# Reading an antibody interface with a Streptomyces SH3b domain protein

The target is an SH3b domain-containing protein from Streptomyces, and the binder is an antibody Fv with a heavy chain (HC) and a light chain (LC).

Target sequence: MSSEELTVAAGTDEAEAAGGAEMTVEAAAARTYAVVADVNVRSGPGTSYGKVGRLRAGSRVSIACQRPGETVTGPTGTSKIWDRIGSGRYVSDTYVKTGSNGYVAPRC

Starting design: VH: EVQLVESGAEVKKPGSSVKVSCKASGYTFTDFTIHWVRQAPGQGLEWMGGIYPVNGKTYYAQKFQGRVTITADESTSTAYMELSSLRSEDTAVYYCARLNSTVINGRDVWGQGTTVTVSS VL: QSALTQPASVSGSLGQSVTISCTGTSSDVGGFMSVSWYQQHPGKAPNLMIYETFRRSGVSNRFSGSKSGNTASLTISGLQAEDEADYYCSSDAPNNRLVFGGGTKLTVL

Modelled complex:
């Protein structure tokens, strides 16, 4: 792990990783995000692609990369952004609580 | 509690077929793919295929294409794997598993395994 | 589907660290390979320990996962006798497909 990650400086939250109290789990790991409502997982970035699974509200995922696809209106608003959460596994960003209207992961 | 319970051990002759059942409980059966993984004595894990129960879509490893048939019955929350034209090298423990590791806060669940012995 | 290559065995003494590698082929990747690590004790079903760098609930922080290029690594620190087991990596592929590595037997000396 690492850890090491951070430092990251940029005016983030955290205890100035500089050896403060204990590191938080998020400081030691890649980011994960909560799914905010039940949503289908698609094989590509749109609802015309086949369903390959389903996520329940409260499931946590990591976002490997993001790309534009079909525009969806969902719980967080309207967006063309789709999140790749695994090989051939995509969900509309409008169902994922990223804290941003834009991209939070590399583009793909 | 989430469980997968497999059918009992089988002894089969070469050329016959075996059908192993996997009854799921404790979760919404249609939300997850059920995978079948076998392990011959002293060997590694080998993925055979899987099924997404809500649409019955099946996925097969190329090695088993044509010999394996995977089905699911939503009304009983049970998946089945049938392997035909059995050979001695099909002797193995056959596991069903709910594998969805992309859900970080979820759990994977494995059946206890079904031993299939193929001998003349 | 691509093969995942693991060493057949690794060993370490109590309290030490070991690392088990899992290397995919170039045909697998496109730069995104979701790797999981399973522990299997004799006579038991495999147990998922780590997806990518994320430990499953209840898995000791002595286990960590990392990835660089086409190689994922499982590191076990502070080796204990109960860590002696077989370890498998797996990679998911499109359309709900999976591939397993050949497995690594860990011996604790």
């Amino acid at each position: 792990m690492s850890s090491e990650e951070l430092t990251v400086a940029a005016g983030t939250d955290e205890a100035e990783a500089a050896g403060g109290a204990e590191m938080t789990v998020e400081a030691a790991a890649a980011r994960t995000y909560a799914v905010v409502a039940d949503v289908n997982v698609r094989s590509g970035p749109g609802t015309s692609y086949g369903k390959v699974g389903r996520l329940r509200a409260g499931s946590r995922v990591s976002i490997a990369c993001q790309r534009p696809g079909e525009t969806v209106t969902g719980p967080t608003g309207t967006s063309k952004i789709w999140d790749r959460i695994g090989s051939g596994r995509y969900v509309s960003d409008t169902y994922v609580k990223t804290g941003s209207n834009g991209y939070v992961a590399p583009r793909c | 509690e989430v469980q997968l319970v497999e059918s009992g051990a089988e002894v089969k002759k070469p050329g016959s077929s075996v059908k192993v059942s996997c009854k799921a409980s404790g979760y919404t059966f249609t939300d997850f793919t059920i995978h079948w993984v076998r392990q011959a004595p002293g060997q590694g894990l080998e993925w055979m295929g899987g099924i997404y129960p809500v649409n019955g879509k099946t996925y097969y490893a190329q090695k088993f294409q044509g010999r394996v048939t995977i089905t699911a019955d939503e009304s009983t929350s049970t998946a089945y794997m049938e392997l035909s034209s059995l050979r001695s090298e099909d002797t193995a423990v056959y596991y069903c598993a709910r594998l969805n590791s992309t859900v970080i806060n979820g759990r994977d669940v494995w059946g206890q395994g079904t031993t299939v012995t193929v001998s003349s | 589907q691509s093969a995942l290559t693991q060493p057949a065995s690794v060993s370490g003494s109590l309290g030490q660290s070991v690392t088990i590698s899992c290397t995919g082929t170039s045909s697998d990747v496109g730069g995104f390979m979701s790797v999981s690590w399973y522990q299997q004790h004799p006579g038991k079903a495999p147990n998922l320990m780590i997806y990518e760098t994320f430990r499953r609930s209840g898995v000791s922080n002595r286990f960590s996962g990392s990835k660089s290029g086409n190689t994922a690594s499982l590191t076990i620190s502070g080796l204990q006798a109960e860590d002696e087991a077989d370890y498998y990596c797996s990679s998911d592929a499109p359309n709900n497909r999976l591939v397993f590595g050949g497995g690594t037997k860990l011996t604790v000396l």

The site is mostly strands and loops, around target residues Ala30 to Thr32, Lys51 to Ser62 and Arg84 to Arg89. Binder positions carry HC or LC, and unprefixed ones belong to the target. Numbering is sequential along each chain and follows no antibody scheme.

Every structure here is predicted, and every outcome is inferred from those predictions without measurement. Each mutant is built on and compared with the current lead, initially the starting design, and only replacements that improve on it are carried forward.

## 1. LC Ala93Asn

LC Ala93, in CDR-L3, only grazes Ser87. What does a larger, polar asparagine do here?

Result: The modelled interaction is essentially unchanged, and the starting design remains the current lead. Asparagine also just brushes Ser87. The pose shifts, adding a backbone hydrogen bond between HC Asp31 and Arg54, while LC Phe32 leaves Ala64 and LC Asn96 loses its bond to Val52. These changes may cancel out.

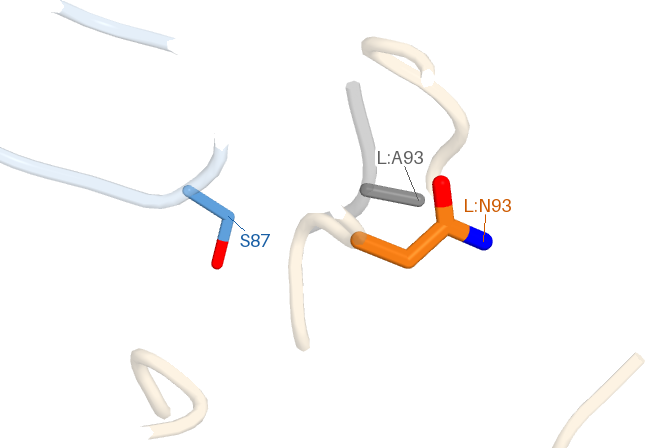
LC Ala93Asn beside Ser87, with the old side chain gray, the new one orange and the target blue. Each close-up shows one of several predicted models, with close polar atoms joined by dashes; some don't hold up in repeat predictions, and the text doesn't count them.

## 2. HC Asn105Asp

In CDR-H3, HC Asn105 hydrogen-bonds to the backbone of Gly58 and Arg60 and rests against Ser59 and Arg60. Can the similarly shaped aspartate stand in?

Result: A large predicted loss follows, with no reliable pose. Aspartate lacks the amide's hydrogen-bond donor, which the target backbone probably needs.

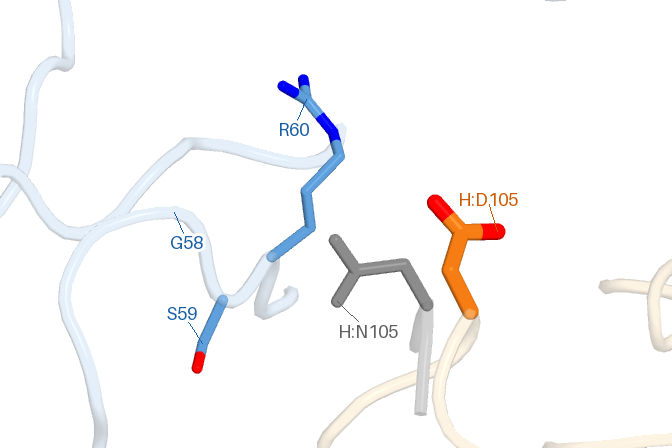
HC Asn105Asp overlaid on the earlier pose, with Gly58, Ser59 and Arg60.

## 3. HC Thr102Glu

HC Thr102, also in CDR-H3, lightly contacts Arg60, Val61, Ile85, Gly86 and Arg89. How does glutamate fare among these neighbours?

Result: The modelled interaction gets much weaker, and the complex cannot be placed with confidence. Despite the nearby arginines, burying a charge beside Val61 and Ile85 may be costly.

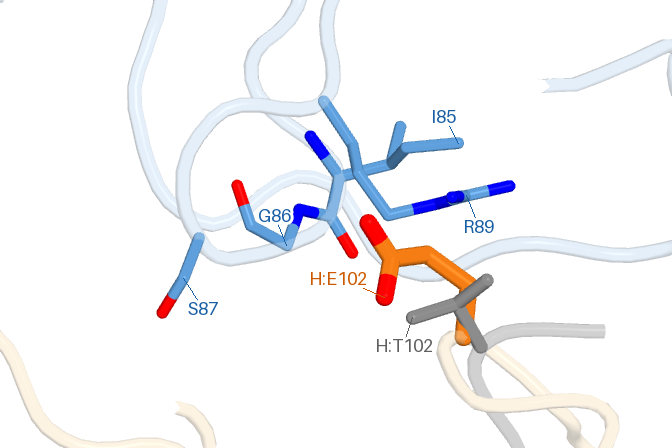
HC Thr102Glu overlaid on the earlier pose, with Ile85, Gly86, Ser87 and Arg89.

## 4. HC Val103Tyr

HC Val103 lies against Ser59 from within CDR-H3. What happens when it becomes a tyrosine?

Result: The modelled interface deteriorates sharply. No dependable pose emerges, perhaps because the ring needs more room than the compact valine occupies.

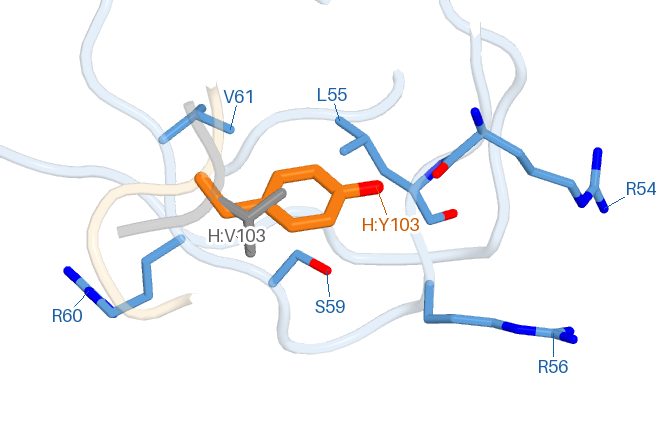
HC Val103Tyr overlaid on the earlier pose, with Arg54 to Arg56 and Ser59 to Val61.

## 5. LC Phe54Arg

The ring of LC Phe54, in CDR-L2, covers Ala30, Thr32 and Ser62. Does arginine suit this patch?

Result: The predicted loss is large, and the pose becomes uncertain. These small, uncharged residues plausibly accommodate a flat ring better than a flexible, charged chain.

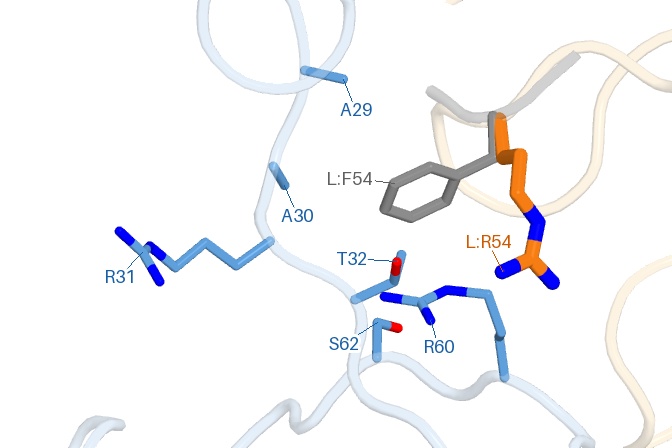
LC Phe54Arg overlaid on the earlier pose, with Ala29 to Thr32, Arg60 and Ser62.

## 6. LC Pro94Ile

LC Pro94, in CDR-L3, makes only glancing contact with Ser87 and Gly88. What follows if isoleucine takes its place?

Result: The modelled interaction becomes far weaker, without a trustworthy pose. Such sparse contacts do not explain this, though proline may hold the loop in shape by restricting its backbone.

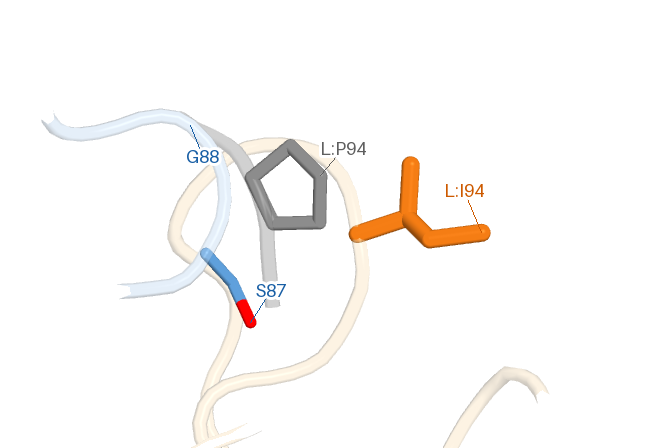
LC Pro94Ile overlaid on the earlier pose, with Ser87 and Gly88.

## 7. LC Phe54Leu

Return to LC Phe54, lying over Ala30, Thr32 and Ser62. How does leucine, hydrophobic but not aromatic, compare?

Result: It brings a predicted loss, milder than arginine's, and again leaves the pose unresolved. Hydrophobicity seems to supply only part of what the ring offers.

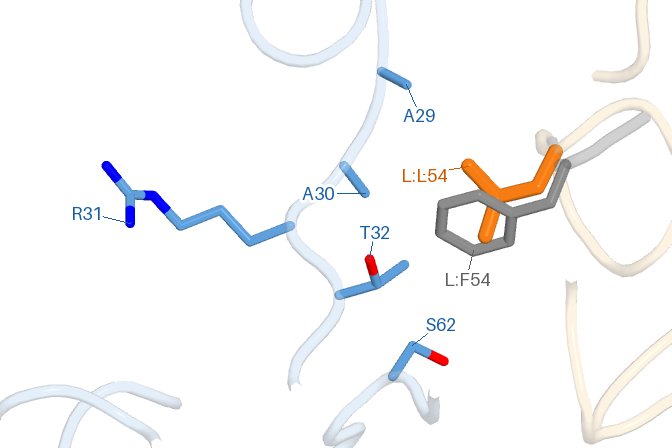
LC Phe54Leu overlaid on the earlier pose, with Ala29 to Thr32 and Ser62.

## 8. HC Thr102Asn

HC Thr102 sits loosely among Arg60, Val61, Ile85, Gly86 and Arg89. What does a neutral amide do there?

Result: The modelled interface deteriorates. In a shifted pose, asparagine skims the same residues except Gly86 and gains no firm contact. Its polarity probably goes unrewarded beside Ile85.

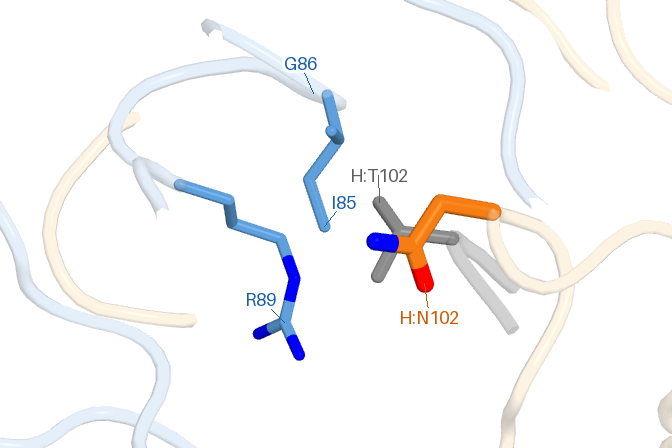
HC Thr102Asn with Ile85, Gly86 and Arg89.

## 9. HC Asp31Gln

HC Asp31, in CDR-H1, forms a salt bridge with Arg56. How does the longer, neutral glutamine perform?

Result: A large predicted loss comes with an unreliable pose. Glutamine can hydrogen-bond but cannot form a salt bridge, which suggests that the charge matters.

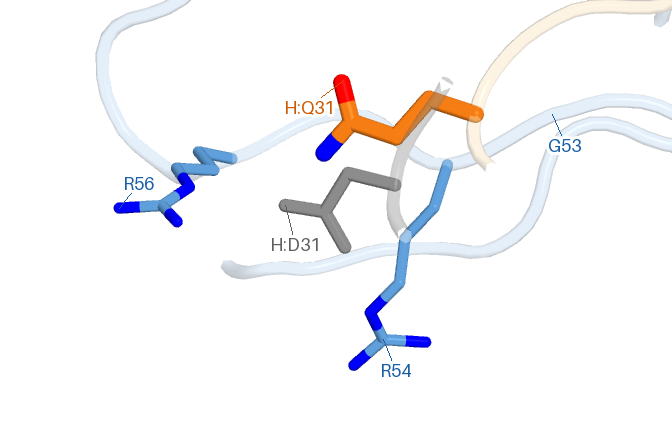
HC Asp31Gln with Gly53, Arg54 and Arg56.

## 10. HC Ile104Trp

HC Ile104, in CDR-H3, nestles against Thr32, Arg60 and Val61, and its backbone hydrogen-bonds to that of Arg60. What comes of offering tryptophan's broader surface?

Result: The modelled interface deteriorates badly, leaving no convincing pose. The bulky indole may push the paired backbones apart.

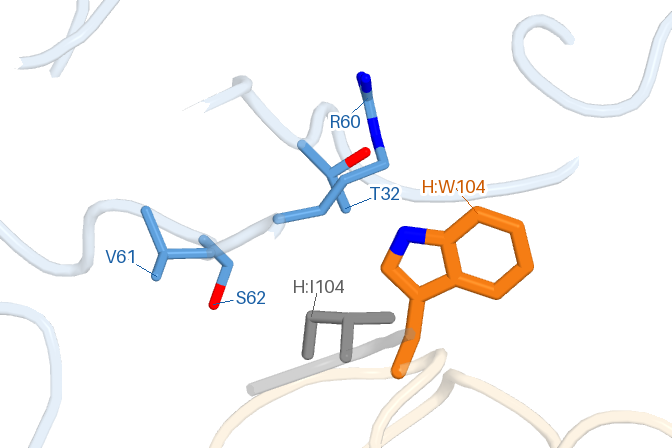
HC Ile104Trp overlaid on the earlier pose, with Thr32 and Arg60 to Ser62.

## 11. HC Ile104Val

Now shorten HC Ile104 by one carbon where it meets Thr32, Arg60 and Val61. How does valine fare?

Result: The modelled interaction is again much weaker, and the pose is uncertain. With both larger and smaller side chains disfavoured, this spot appears to require a close fit.

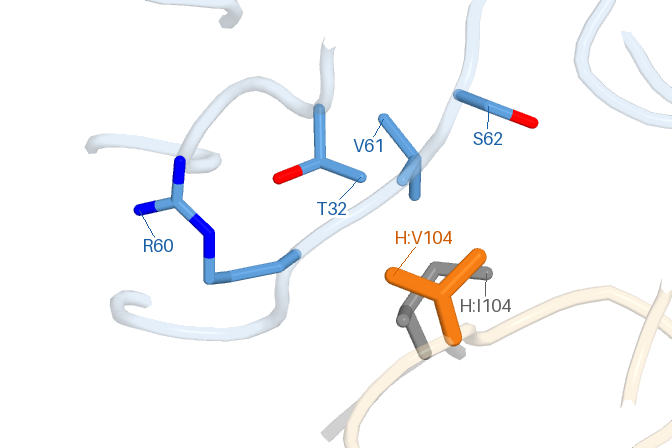
HC Ile104Val overlaid on the earlier pose, with Thr32 and Arg60 to Ser62.

## 12. HC Thr102Ile

HC Thr102 only brushes its neighbours, including Ile85 and Arg89. What about isoleucine, which keeps the branching but has no hydroxyl?

Result: The modelled interface improves, and this mutant becomes the current lead. The pose shifts, isoleucine settles against Ile85 and Arg89, and LC Asp92 also comes to rest on Arg89. Nonpolar packing is the likely reason, consistent with the predicted losses for glutamate and asparagine.

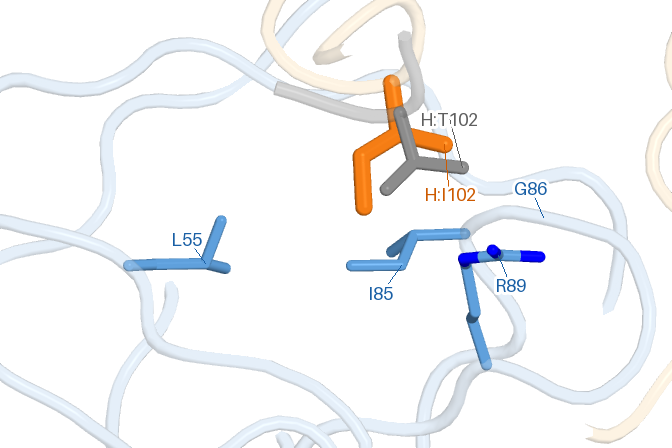
HC Thr102Ile with Leu55, Ile85, Gly86 and Arg89.

## 13. HC Val54Glu

HC Val54, in CDR-H2, has no consistent contact with the target. What does a glutamate change?

Result: The modelled interaction gets weaker. Glutamate forms a salt bridge with Lys51, and the shifted pose adds contacts for HC Tyr52, LC Phe32 and LC Asp92. However, HC Thr28 loses its hydrogen bond to Arg56, and HC Asn105 loses its hold on Gly58 and Ser59. The rearrangement apparently costs more than the bridge returns.

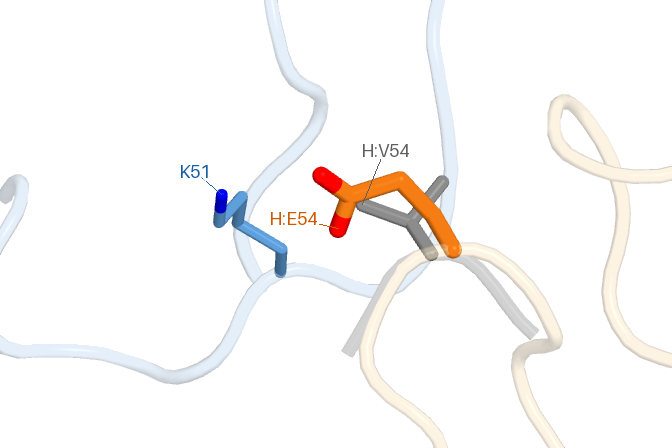
HC Val54Glu beside Lys51, with the earlier binder overlaid on the new pose.

## 14. LC Asp92Asn

LC Asp92, in CDR-L3, makes a backbone hydrogen bond to Ser87 and leans on Arg89. What happens with its neutral counterpart, asparagine?

Result: The predicted loss is large, with no settled pose. Asparagine could make the same backbone bond, so the cause may be lost attraction to Arg89 or an altered loop shape.

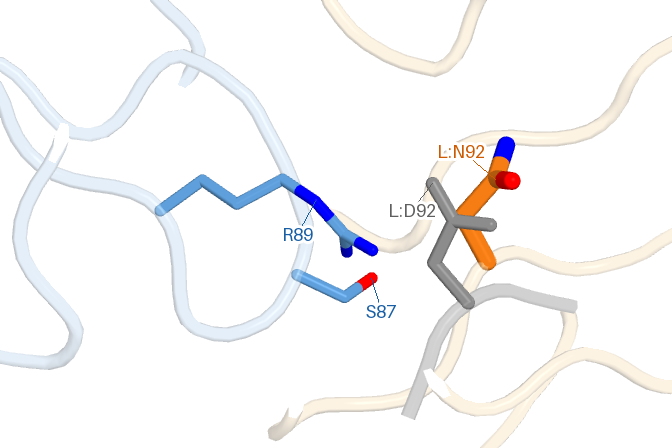
LC Asp92Asn with Ser87 and Arg89.

## 15. LC Phe54Leu

In the current lead, LC Phe54 rests on Thr32 and Ser62. How does leucine do now that HC Ile102 is present?

Result: The modelled interface deteriorates severely, and its geometry is unresolved. The ring's broad face seems to matter in both backgrounds.

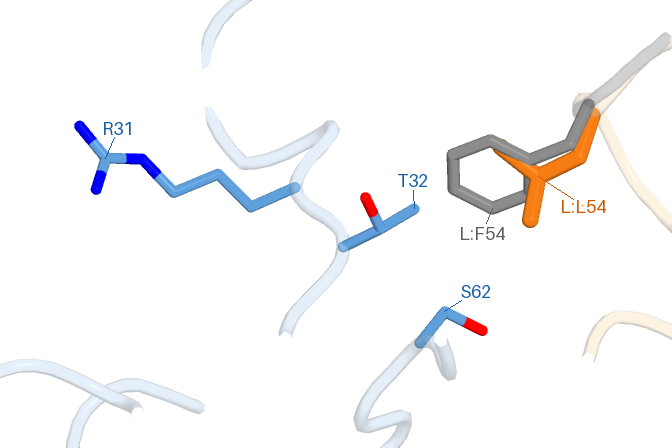
LC Phe54Leu overlaid on the earlier pose, with Arg31, Thr32 and Ser62.

## 16. LC Phe32Glu

LC Phe32, in CDR-L1, now contacts Ala64, Cys65 and Arg84, with a backbone hydrogen bond to Arg84. What comes of exchanging this ring for glutamate?

Result: A predicted gain makes this mutant the current lead. In a shifted pose, glutamate lies along Arg84 and makes a backbone hydrogen bond to Ser87. LC Pro94 closes onto Ser87, while LC Asp92 loses its packing against Arg89. Negative charge may suit this arginine-bearing surface, although the model shows no salt bridge here.

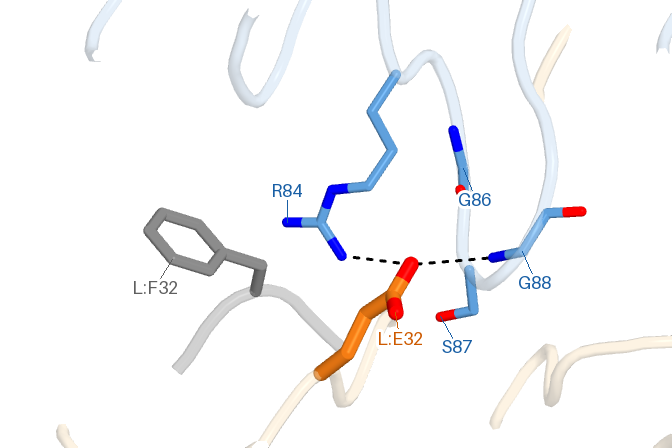
LC Phe32Glu with Arg84 and Gly86 to Gly88, the earlier binder overlaid on the new pose.

## 17. HC Asn105Tyr

HC Asn105 still bonds to the backbone of Gly58 and Arg60 and touches Ser59. Can tyrosine, with its ring and hydroxyl, take that role?

Result: The modelled interaction weakens greatly, and no pose is dependable. Taken with aspartate, this suggests a need for a compact amide that donates hydrogen bonds at short reach.

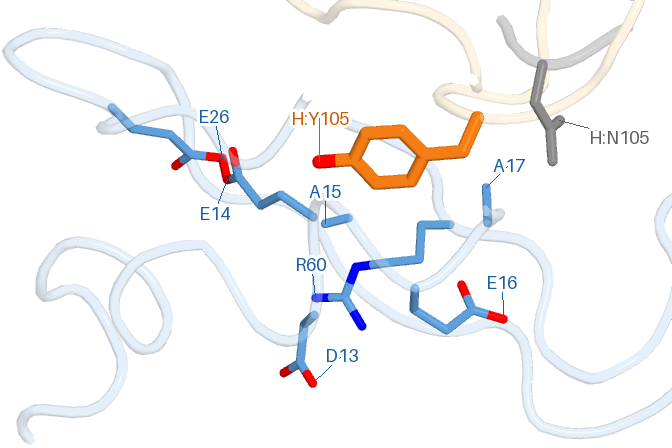
HC Asn105Tyr with Asp13 to Ala17, Glu26 and Arg60.

## 18. HC Tyr52Asn

HC Tyr52, in CDR-H2, spans Lys51, Val52 and Gly53 and hydrogen-bonds to the Gly53 backbone. How does the smaller asparagine serve?

Result: There is a predicted loss. Asparagine scarcely reaches Lys51 and Val52, and although HC Val54 now touches Lys51, LC Asn96 loses its bond to the Val52 backbone. Tyrosine's length and area are probably needed to cover this stretch.

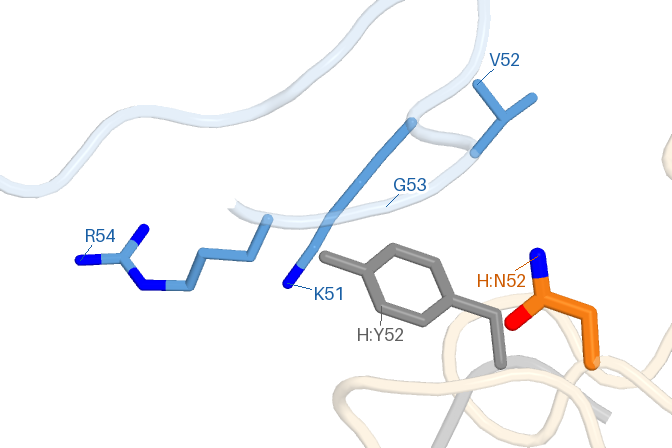
HC Tyr52Asn with Lys51 to Arg54.

## What does this target want from a binder?

The best design overall carries HC Thr102Ile and LC Phe32Glu. It shows a large predicted gain over the start, and its interface is modelled with confidence.

Final design: VH: EVQLVESGAEVKKPGSSVKVSCKASGYTFTDFTIHWVRQAPGQGLEWMGGIYPVNGKTYYAQKFQGRVTITADESTSTAYMELSSLRSEDTAVYYCARLNSIVINGRDVWGQGTTVTVSS VL: QSALTQPASVSGSLGQSVTISCTGTSSDVGGEMSVSWYQQHPGKAPNLMIYETFRRSGVSNRFSGSKSGNTASLTISGLQAEDEADYYCSSDAPNNRLVFGGGTKLTVL

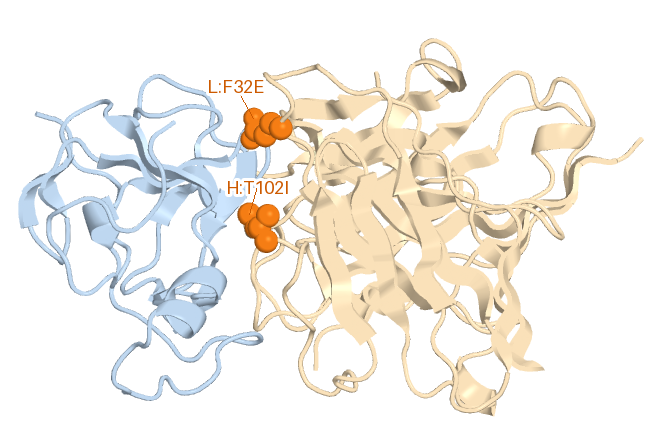
The final complex, with the target pale blue, the binder pale orange and side chains that differ from the start as orange spheres.

The predictions favour a closely fitted CDR-H3: nonpolar HC Ile102 against Ile85 and Arg89, compact HC Val103 on Ser59, HC Ile104 pairing backbones with Arg60, and the HC Asn105 amide bonding to the backbone of Gly58 and Arg60.

Around it, they favour aromatic rings at HC Tyr52 and LC Phe54, and acidic side chains at HC Asp31 by Arg56, LC Glu32 by Arg84 and LC Asp92 by Ser87. Proline is preferred at LC position 94. LC Asn96 bonds to Val52 and Arg89, though no replacement tests it.

They disfavour enlarging HC positions 103 to 105, trimming HC Ile104, removing those two rings, or neutralising HC Asp31 or LC Asp92. They also argue against adding acids merely because the site is rich in basic residues: at HC positions 54, 102 and 105, each brings a predicted loss.